Interviewer: The target is a NIPSNAP family protein from Cyclobacteriaceae: MKTLFGSLLLLFLSFSLWAQEQQPLENSTYYELRIYTAHPGKLQDLVKRFENHTRFLFEKAGMKNIAYFLPNDPNENKLYYILGYPDKESRDPMWQKFLNDPDWKKAYEESRKNGPLVQSIQEIYMVPAPGLNEKAISGTSGIFQLRTYTCFDNKLPDLEKRFKNHTQDLFAKQGLVNYPYFETVEKDGSQPKLVYLLGHQDLESFEQAFSNFIKDPDWIKARDESEKNGKIVERVDAVFLKTLPFSPLK

The starting nanobody, numbered sequentially along its chain, is: QVQLQESGGGLVQPGGSLRLSCAASGLTERIGFASWYRQAPGKERELVATTGARRGPPQYADSVKGRFTISRDNAKNTVSLQMNSLKPEDTAVYYCNLYAMSKSTAREYWGQGTQVTVSS

Here is the predicted structure of the unmutated complex.
């Protein structure tokens, strides 16, 4: 009888260790990237409100915390974060539950005793990019680049095919870490943009790795082949970010 | 508002030299690394030369090693390609490509291209 109890305890510990490595995108089908611009001198207070209050109240309302970042440049005054929702229809009810929570109302008013914290908010709705998250790509990174691709009309499928068949592997070849890939959901029904996070150890290593990727003959061949019928990408916007200590995705 | 303008192309005899220049106007970021590409009619675009990243040496296509030299002047935001001992096979449109980088952002820029013709 004593040996059976010890064996059962070891099984529970083993299961618990495996559960700790579960991917952050599981159980969500709809996502939101939110970019807060803080008033001058207020970013630290805004981050403190998230660290101590907001992130817990999101979970209480049913939202999933995915990632939290600050810009790599300390002079930028922004907070980037990603939430997950079970589905698109869940988003607005969950936000109403959060906004009406007395604990949120208290934390919100307390944080603003010395004036408002947030100057503006950008909200970007997203879904997982089809076929681009199947390889469970993840890691631990010291620097992230949030990359947003705007394609020429009707070219997003060509871009995603190139990523699936070539680009993700060619990034990994250079030590760049593929994090989750998303398509935007545009209010006006226009073509989605591709949004993803690419990681590396530090800024200098990222720059070197990306330079090596750009000059890789396999990449040059893949890009040229994909563009035989015209250019695919109109613009790439990229920002360097670092995770906050409480970010689930690292 | 950022514009890249290539210059220095033209017609030259075999064995001659040209110096291509790529000037970036309106650029507020640092040039992280820069490249020259070329495309001849009916051929795929190829990388000719790259400055590499901060610590890396320049790299060149095998077909131009020892003849071409890439350089940059960060104070003027210019990148140059010195092309010596030119051959008819070097005839192509040459494109400048810049990756501008800062602590916070990165952006790729392409020039419009400049024609190099090597003919006797």
């Amino acid at each position: 009888m004593k040996t059976l109890f010890g064996s059962l305890l070891l099984l529970f510990l083993s299961f618990s260790l495996w559960a700790q490595e579960q991917q952050p995108l599981e159980n969500s089908t709809y996502y939101e990237l939110r970019i807060y611009t803080a008033h001058p001198g207020k970013l630290q207070d805004l981050v403190k409100r998230f660290e101590n209050h907001t992130r817990f109240l999101f979970e209480k309302a049913g939202m999933k915390n995915i990632a939290y970042f600050l810009p790599n440049d300390p002079n930028e005054n922004k907070l980037y974060y990603i939430l997950g929702y079970p589905d698109k229809e869940s988003r607005d009810p969950m936000w109403q539950k959060f906004l009406n929570d007395p604990d949120w109302k208290k934390a919100y008013e307390e944080s603003r005793k010395n004036g408002p914290l947030v100057q503006s908010i950008q909200e970007i709705y997203m879904v997982p990019a089809p076929g681009l998250n199947e390889k469970a790509i993840s890691g631990t990174s010291g620097i992230f680049q949030l990359r947003t691709y705007t394609c020429f009309d009707n070219k997003l499928p060509d871009l995603e095919k190139r990523f699936k068949n070539h680009t993700q592997d060619l990034f990994a070849k250079q030590g760049l870490v593929n994090y989750p890939y998303f398509e935007t959901v545009e209010k006006d029904g226009s073509q989605p943009k591709l949004v993803y996070l690419l990681g590396h150890q530090d800024l200098e290593s990222f720059e070197q790795a990306f330079s090596n990727f750009i000059k890789d003959p396999d990449w040059i061949k893949a890009r040229d082949e994909s563009e035989k019928n015209g250019k695919i990408v109109e613009r790439v916007d990229a920002v360097f970010l670092k995770t906050l200590p409480f970010s689930p995705l690292k | 508002q950022v514009q890249l303008q290539e210059s220095g192309g033209g017609l030259v005899q075999p064995g001659g030299s040209l110096r291509l220049s790529c000037a970036a106007s309106g650029l507020t970021e640092r040039i992280g690394f820069a490249s020259w590409y070329r495309q001849a009619p009916g051929k795929e675009r190829e990388l000719v030369a790259t400055t590499g990243a901060r610590r890396g040496p320049p790299q060149y296509a095998d077909s131009v090693k020892g003849r071409f030299t890439i350089s940059r002047d960060n104070a003027k935001n210019t990148v140059s390609l010195q092309m010596n001992s030119l051959k008819p096979e070097d005839t192509a449109v040459y494109y400048c490509n810049l990756y501008a980088m800062s602590k916070s952002t990165a952006r790729e820029y392409w020039g419009q291209g400049t024609q190099v013709t090597v003919s006797s």

Designer: Every structure and binding effect here is a prediction, not an experimental finding.

Interviewer: What does A53P do in the nanobody's CDR2, where alanine rests against the target's Q208?

Designer: It is predicted to destabilize the complex severely, leaving no reliable pose. Proline restricts the backbone, but the contacts don't explain the loss.

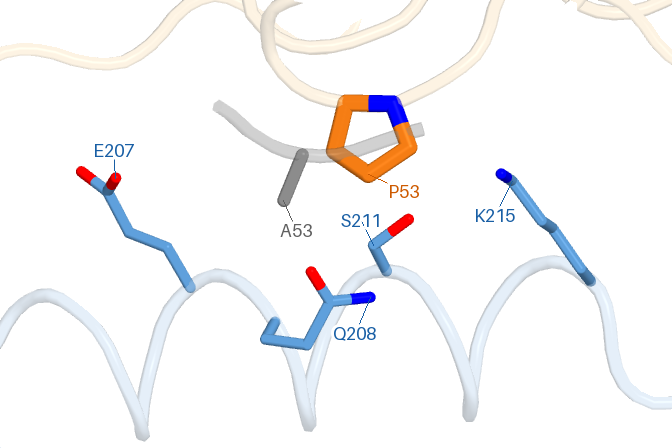
A53P near target E207, Q208 and S211, with the old side chain gray, the new one orange and target residues blue. Dashes in these pictures mark polar contacts in a single prediction; the description keeps to bonds found in a majority of the models.

Interviewer: And Y99D/S104F/A106E in CDR3? Y99 touches target F210 and I214, and S104 touches D73 and E76. The backbones of S104 and A106 hydrogen-bond to those of target F240 and A238.

Designer: The design falls far behind in the prediction, with no dependable placement. Charge against a hydrophobic patch or crowding along the target's strand could be responsible.

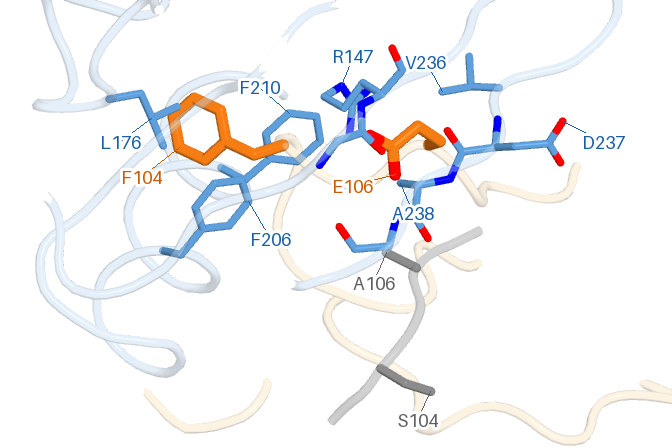
S104F/A106E overlaid on the earlier pose, near target F206, F210 and V236 to V239.

Interviewer: What about R55Y/Y99F? R55 in CDR2 forms a salt bridge with target E204, and Y99 lies against F210 and I214.

Designer: The calculation strongly disfavors it and settles on no pose. A charge and the hydroxyl of Y99 go together, so either might matter.

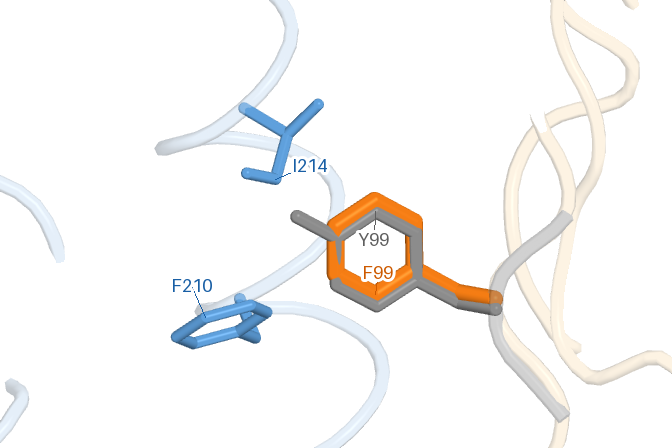
Y99F beside target F210 and I214.

Interviewer: K103 in CDR3 touches target D73 and hydrogen-bonds to N72 through its backbone. How does K103L fare?

Designer: It underperforms badly in silico, without a convincing pose. Leucine could still make that backbone bond, so the cause is unclear.

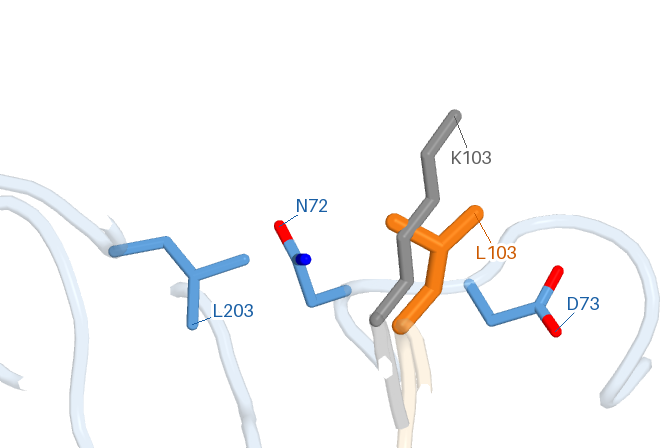
K103L near target N72, D73 and L203.

Interviewer: Take F33Y/A53R/E108T. F33 in CDR1 contacts target F210, S211 and I214, A53 meets Q208, and E108 in CDR3 pairs with R223.

Designer: This design is predicted to bind far more weakly, with its position unresolved. A hydroxyl in a largely nonpolar contact, extra bulk at 53 or the missing salt bridge could each contribute.

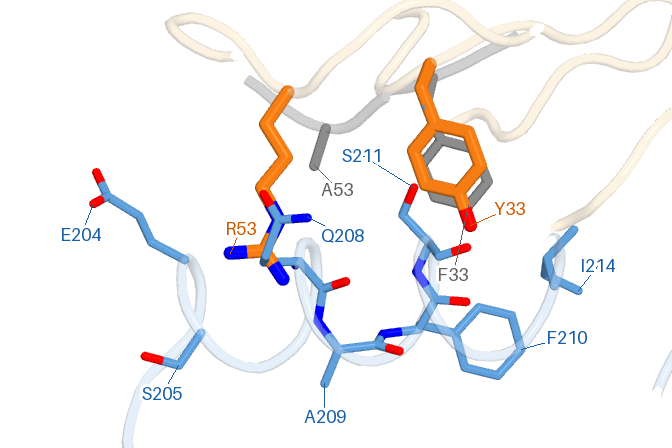
F33Y/A53R overlaid on the earlier pose, near target Q208, F210, S211 and I214.

Interviewer: And T50W in CDR2, where threonine sits against target K215?

Designer: It comes out far behind, with no credible pose. Tryptophan is probably too large for the space beside that helix.

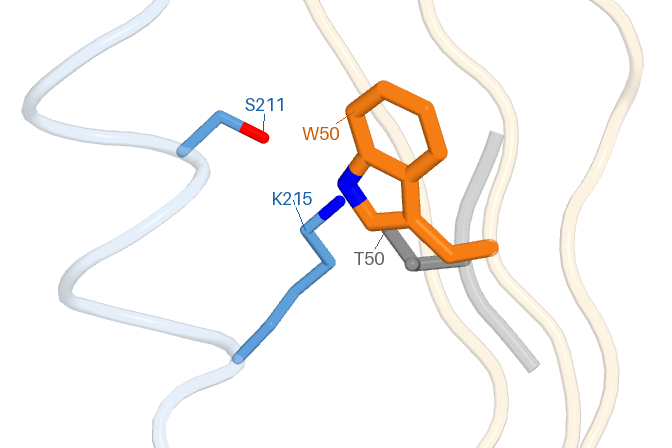
T50W beside target S211 and K215.

Interviewer: What about G32S/A53P/K103L? G32 in CDR1 has no lasting contact, A53 touches target Q208, and K103 meets N72 and D73.

Designer: It is predicted to stabilize the complex and becomes the working design. S32 hydrogen-bonds to target E207, P53 nestles against E207, Q208 and S211, and L103 keeps the lysine's contacts. The nanobody's M101 also reaches target L203. Since A53P and K103L each lose alone, the serine may be what makes the difference, though no design isolates it.

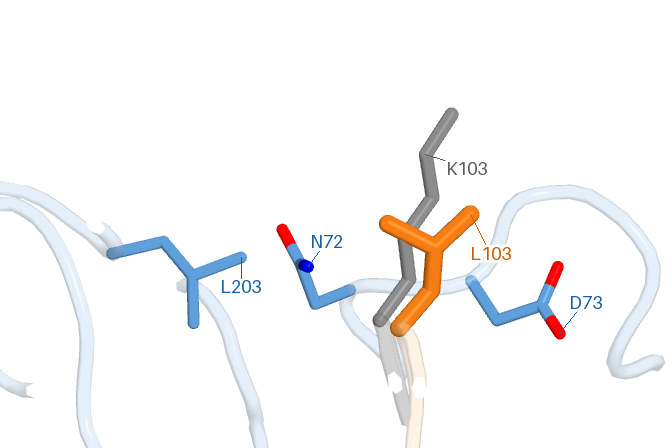
K103L, one of this design's mutations, near target N72, D73 and L203.

Interviewer: Y99 now hydrogen-bonds to target Q145 and leans on F210. What does Y99V do?

Designer: Predicted binding is much weaker, and no trustworthy pose emerges. Valine can't make that hydrogen bond and probably leaves a gap beside F210.

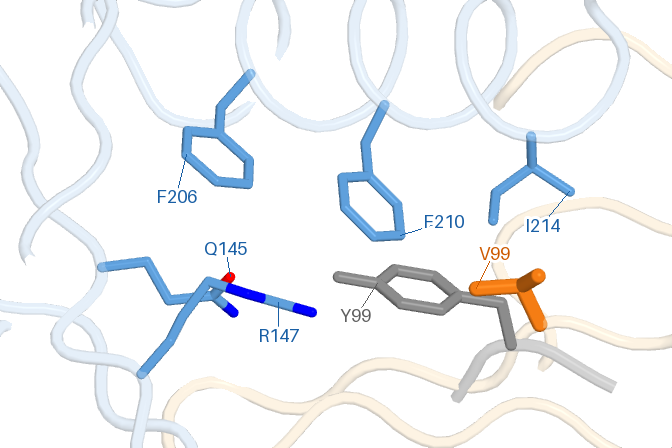
Y99V near target Q145, F210 and I214.

Interviewer: And S32A/Y99H, changing the residues that hydrogen-bond to target E207 and Q145?

Designer: That underperforms the working design in silico, though it keeps a pose. A32 loses steady contact, while H99 touches F210 and I214 but has no bond to Q145. The nanobody's S104 also loses its hydrogen bond to target E76. These missing bonds plausibly account for the drop, but the mutations can't be separated.

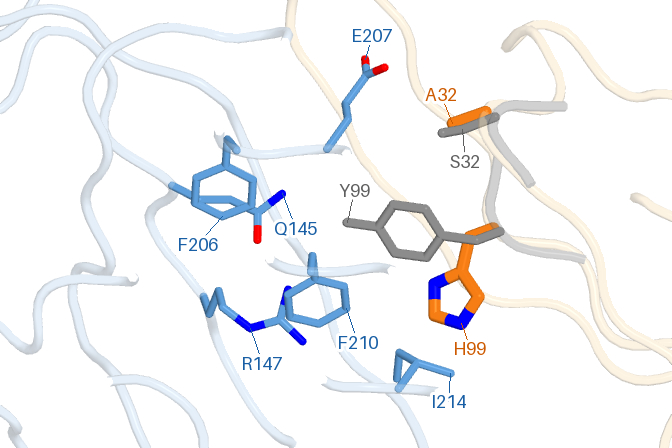
S32A/Y99H near target Q145, E207, F210 and I214.

Interviewer: How about P53G/M101F? P53 contacts target E207, Q208 and S211, while M101 in CDR3 lies among L203, E207 and F240.

Designer: It is heavily disfavored by the calculation, with no clear placement. Glycine may loosen CDR2, or a rigid ring may not fit where flexible methionine does.

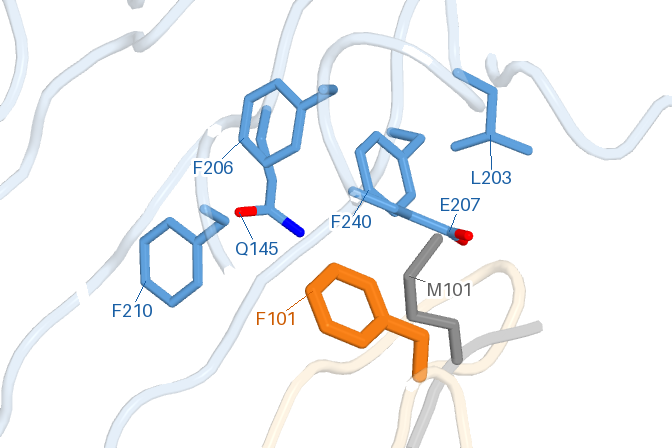
M101F among target L203, F206, E207 and F240.

Interviewer: Consider R54K/Y99F/S104I. R54 in CDR2 touches target E204 and pairs with E207, Y99 meets Q145 and F210, and S104 bonds to E76 and the F240 backbone.

Designer: The design trails far behind in the prediction and has no reliable pose. Lysine keeps the charge, but the hydroxyls that bond to Q145 and E76 both disappear, which may be the cost.

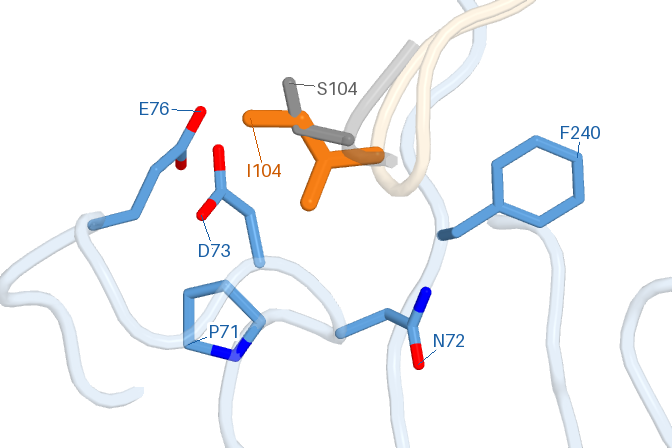
S104I overlaid on the earlier pose, near target D73, E76 and F240.

Interviewer: What of S102V/T105A in CDR3? S102 only grazes target F240, and T105 brushes A238, V239 and F240.

Designer: The pair is predicted to destabilize the complex greatly, leaving the pose uncertain. Such light contacts don't explain it, though these residues may help shape the loop.

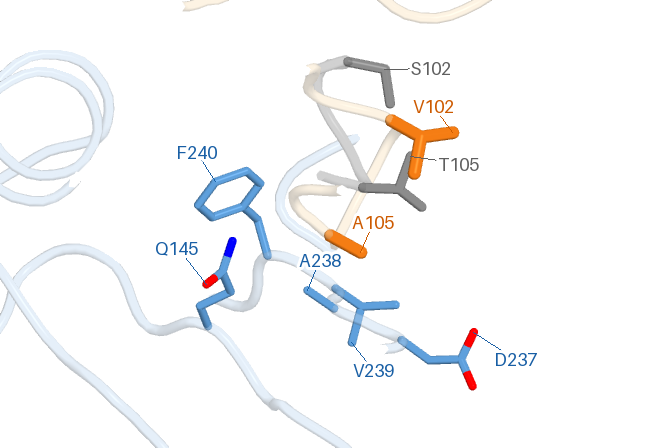
S102V/T105A overlaid on the earlier pose, near target A238, V239 and F240.

Interviewer: In the working design, E108 makes only faint contact with target I214. What does E108F do?

Designer: It is predicted to bind more tightly and is carried forward. F108 settles against target F210 and I214, and the nanobody's framework L47 regains a contact with I220. A nonpolar side chain likely suits this hydrophobic helix face better than a carboxylate.

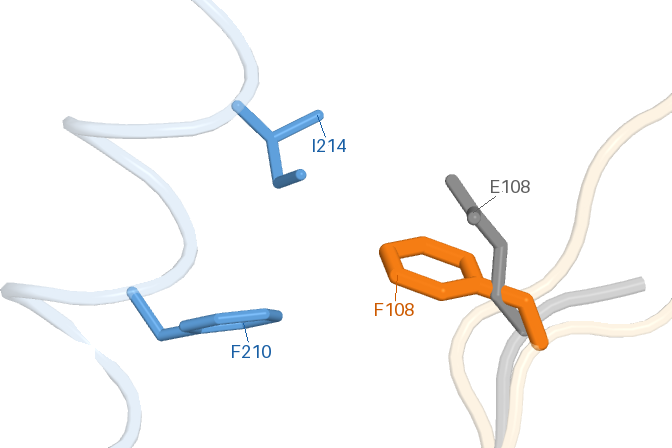
E108F beside target F210 and I214.

Interviewer: And L103P/F108L? L103 touches target D73 and bonds to N72 through its backbone, while F108 covers F210 and I214.

Designer: It comes out ahead in the prediction and becomes the working design. P103 keeps both contacts, and L108 touches only I214. In the framework, Y37 gains a hydrogen bond to the backbone of target I214, R45 pairs with D224, and E44 escapes that residue's like charge, while L47 leaves I220. Proline may stiffen CDR3, or leucine may let the framework settle differently; neither is isolated.

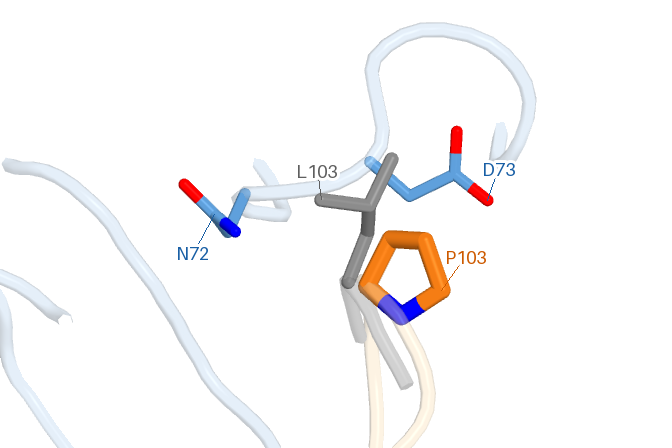
L103P beside target N72 and D73.

Interviewer: What about R54Y/S104T? R54 now hydrogen-bonds to target Q208, and S104 still holds E76 and the F240 backbone.

Designer: The calculation disfavors it by a wide margin, with no firm pose. Tyrosine gives up a positive charge near an acidic stretch, and threonine's extra methyl may crowd the loop. Either could be responsible.

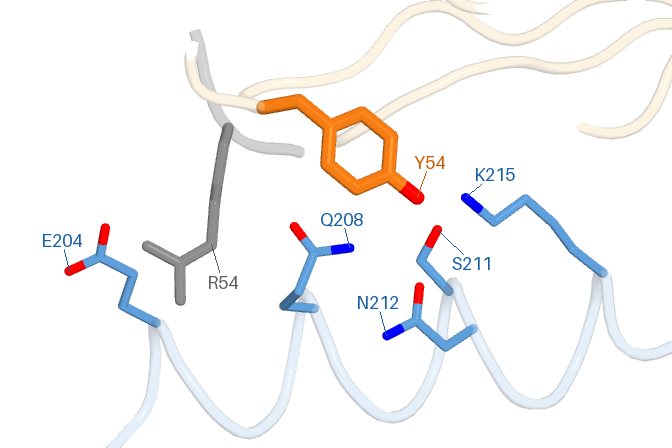
R54Y overlaid on the earlier pose, near target E204, Q208 and S211.

Interviewer: And Y99I, replacing the tyrosine that meets target Q145 and F210?

Designer: Predicted binding is far weaker, without a dependable pose. As with valine, hydrophobicity alone seems unable to replace a ring whose hydroxyl reaches Q145.

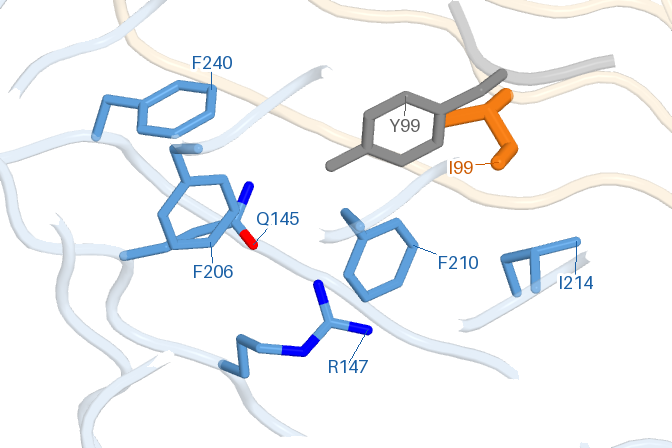
Y99I near target Q145, F210 and I214.

Interviewer: How does R54S/S102Y/S104Y fare? R54 bonds to target Q208, S102 skims F240, and S104 bonds to E76 and the F240 backbone.

Designer: It underperforms severely in silico and finds no convincing placement. Serine may fall short of Q208, and the tyrosines may overfill the space around CDR3.

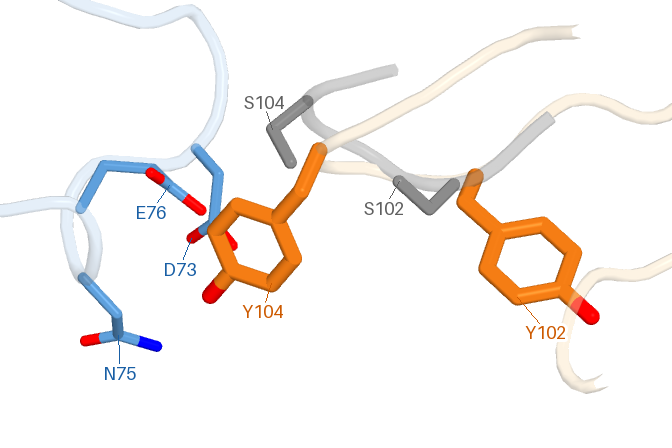
S102Y/S104Y overlaid on the earlier pose, near target D73, N75 and E76.

Interviewer: Which design is best overall?

Designer: The one carrying G32S/A53P/K103P/E108L, which comes out far ahead of the start, with a confidently predicted interface: QVQLQESGGGLVQPGGSLRLSCAASGLTERISFASWYRQAPGKERELVATTGPRRGPPQYADSVKGRFTISRDNAKNTVSLQMNSLKPEDTAVYYCNLYAMSPSTARLYWGQGTQVTVSS

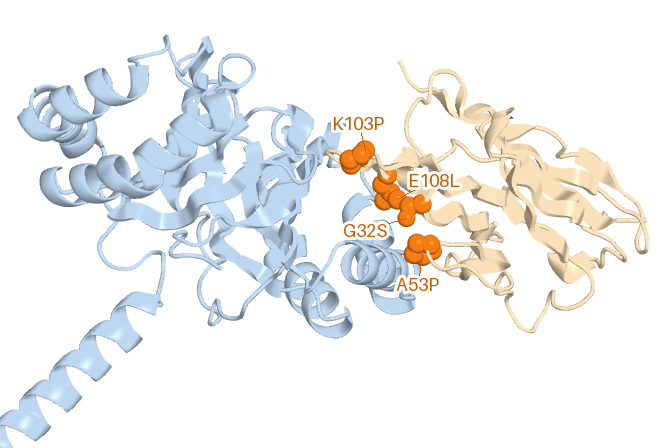
The final complex, with the target pale blue, the nanobody pale orange and side chains that differ from the start as orange spheres.

Interviewer: What does this target want from a binder?

Designer: The predictions favor nonpolar cover over target F210 and I214, supplied by the nanobody's F33, Y99 and a leucine or phenylalanine at 108. Tyrosine is preferred at 99, probably because it also bonds to Q145. Target E207 and Q208 suit polar partners, here R30, S32 and R54, with P53 fitted alongside, although that proline loses when introduced alone.

In CDR3, the modelled interface relies on backbone bonds from 103, 104 and 106 to target N72, F240 and A238. A small serine at 104 reaches E76, and flexible M101 lies against L203 and F240. At the edges, the nanobody's E44, R45 and R107 pair with target K221, D224 and D237.

The predictions argue against tryptophan at 50 and aliphatic side chains at 99. They also discourage extra bulk at 102 and 104, though that evidence comes only from combined mutations.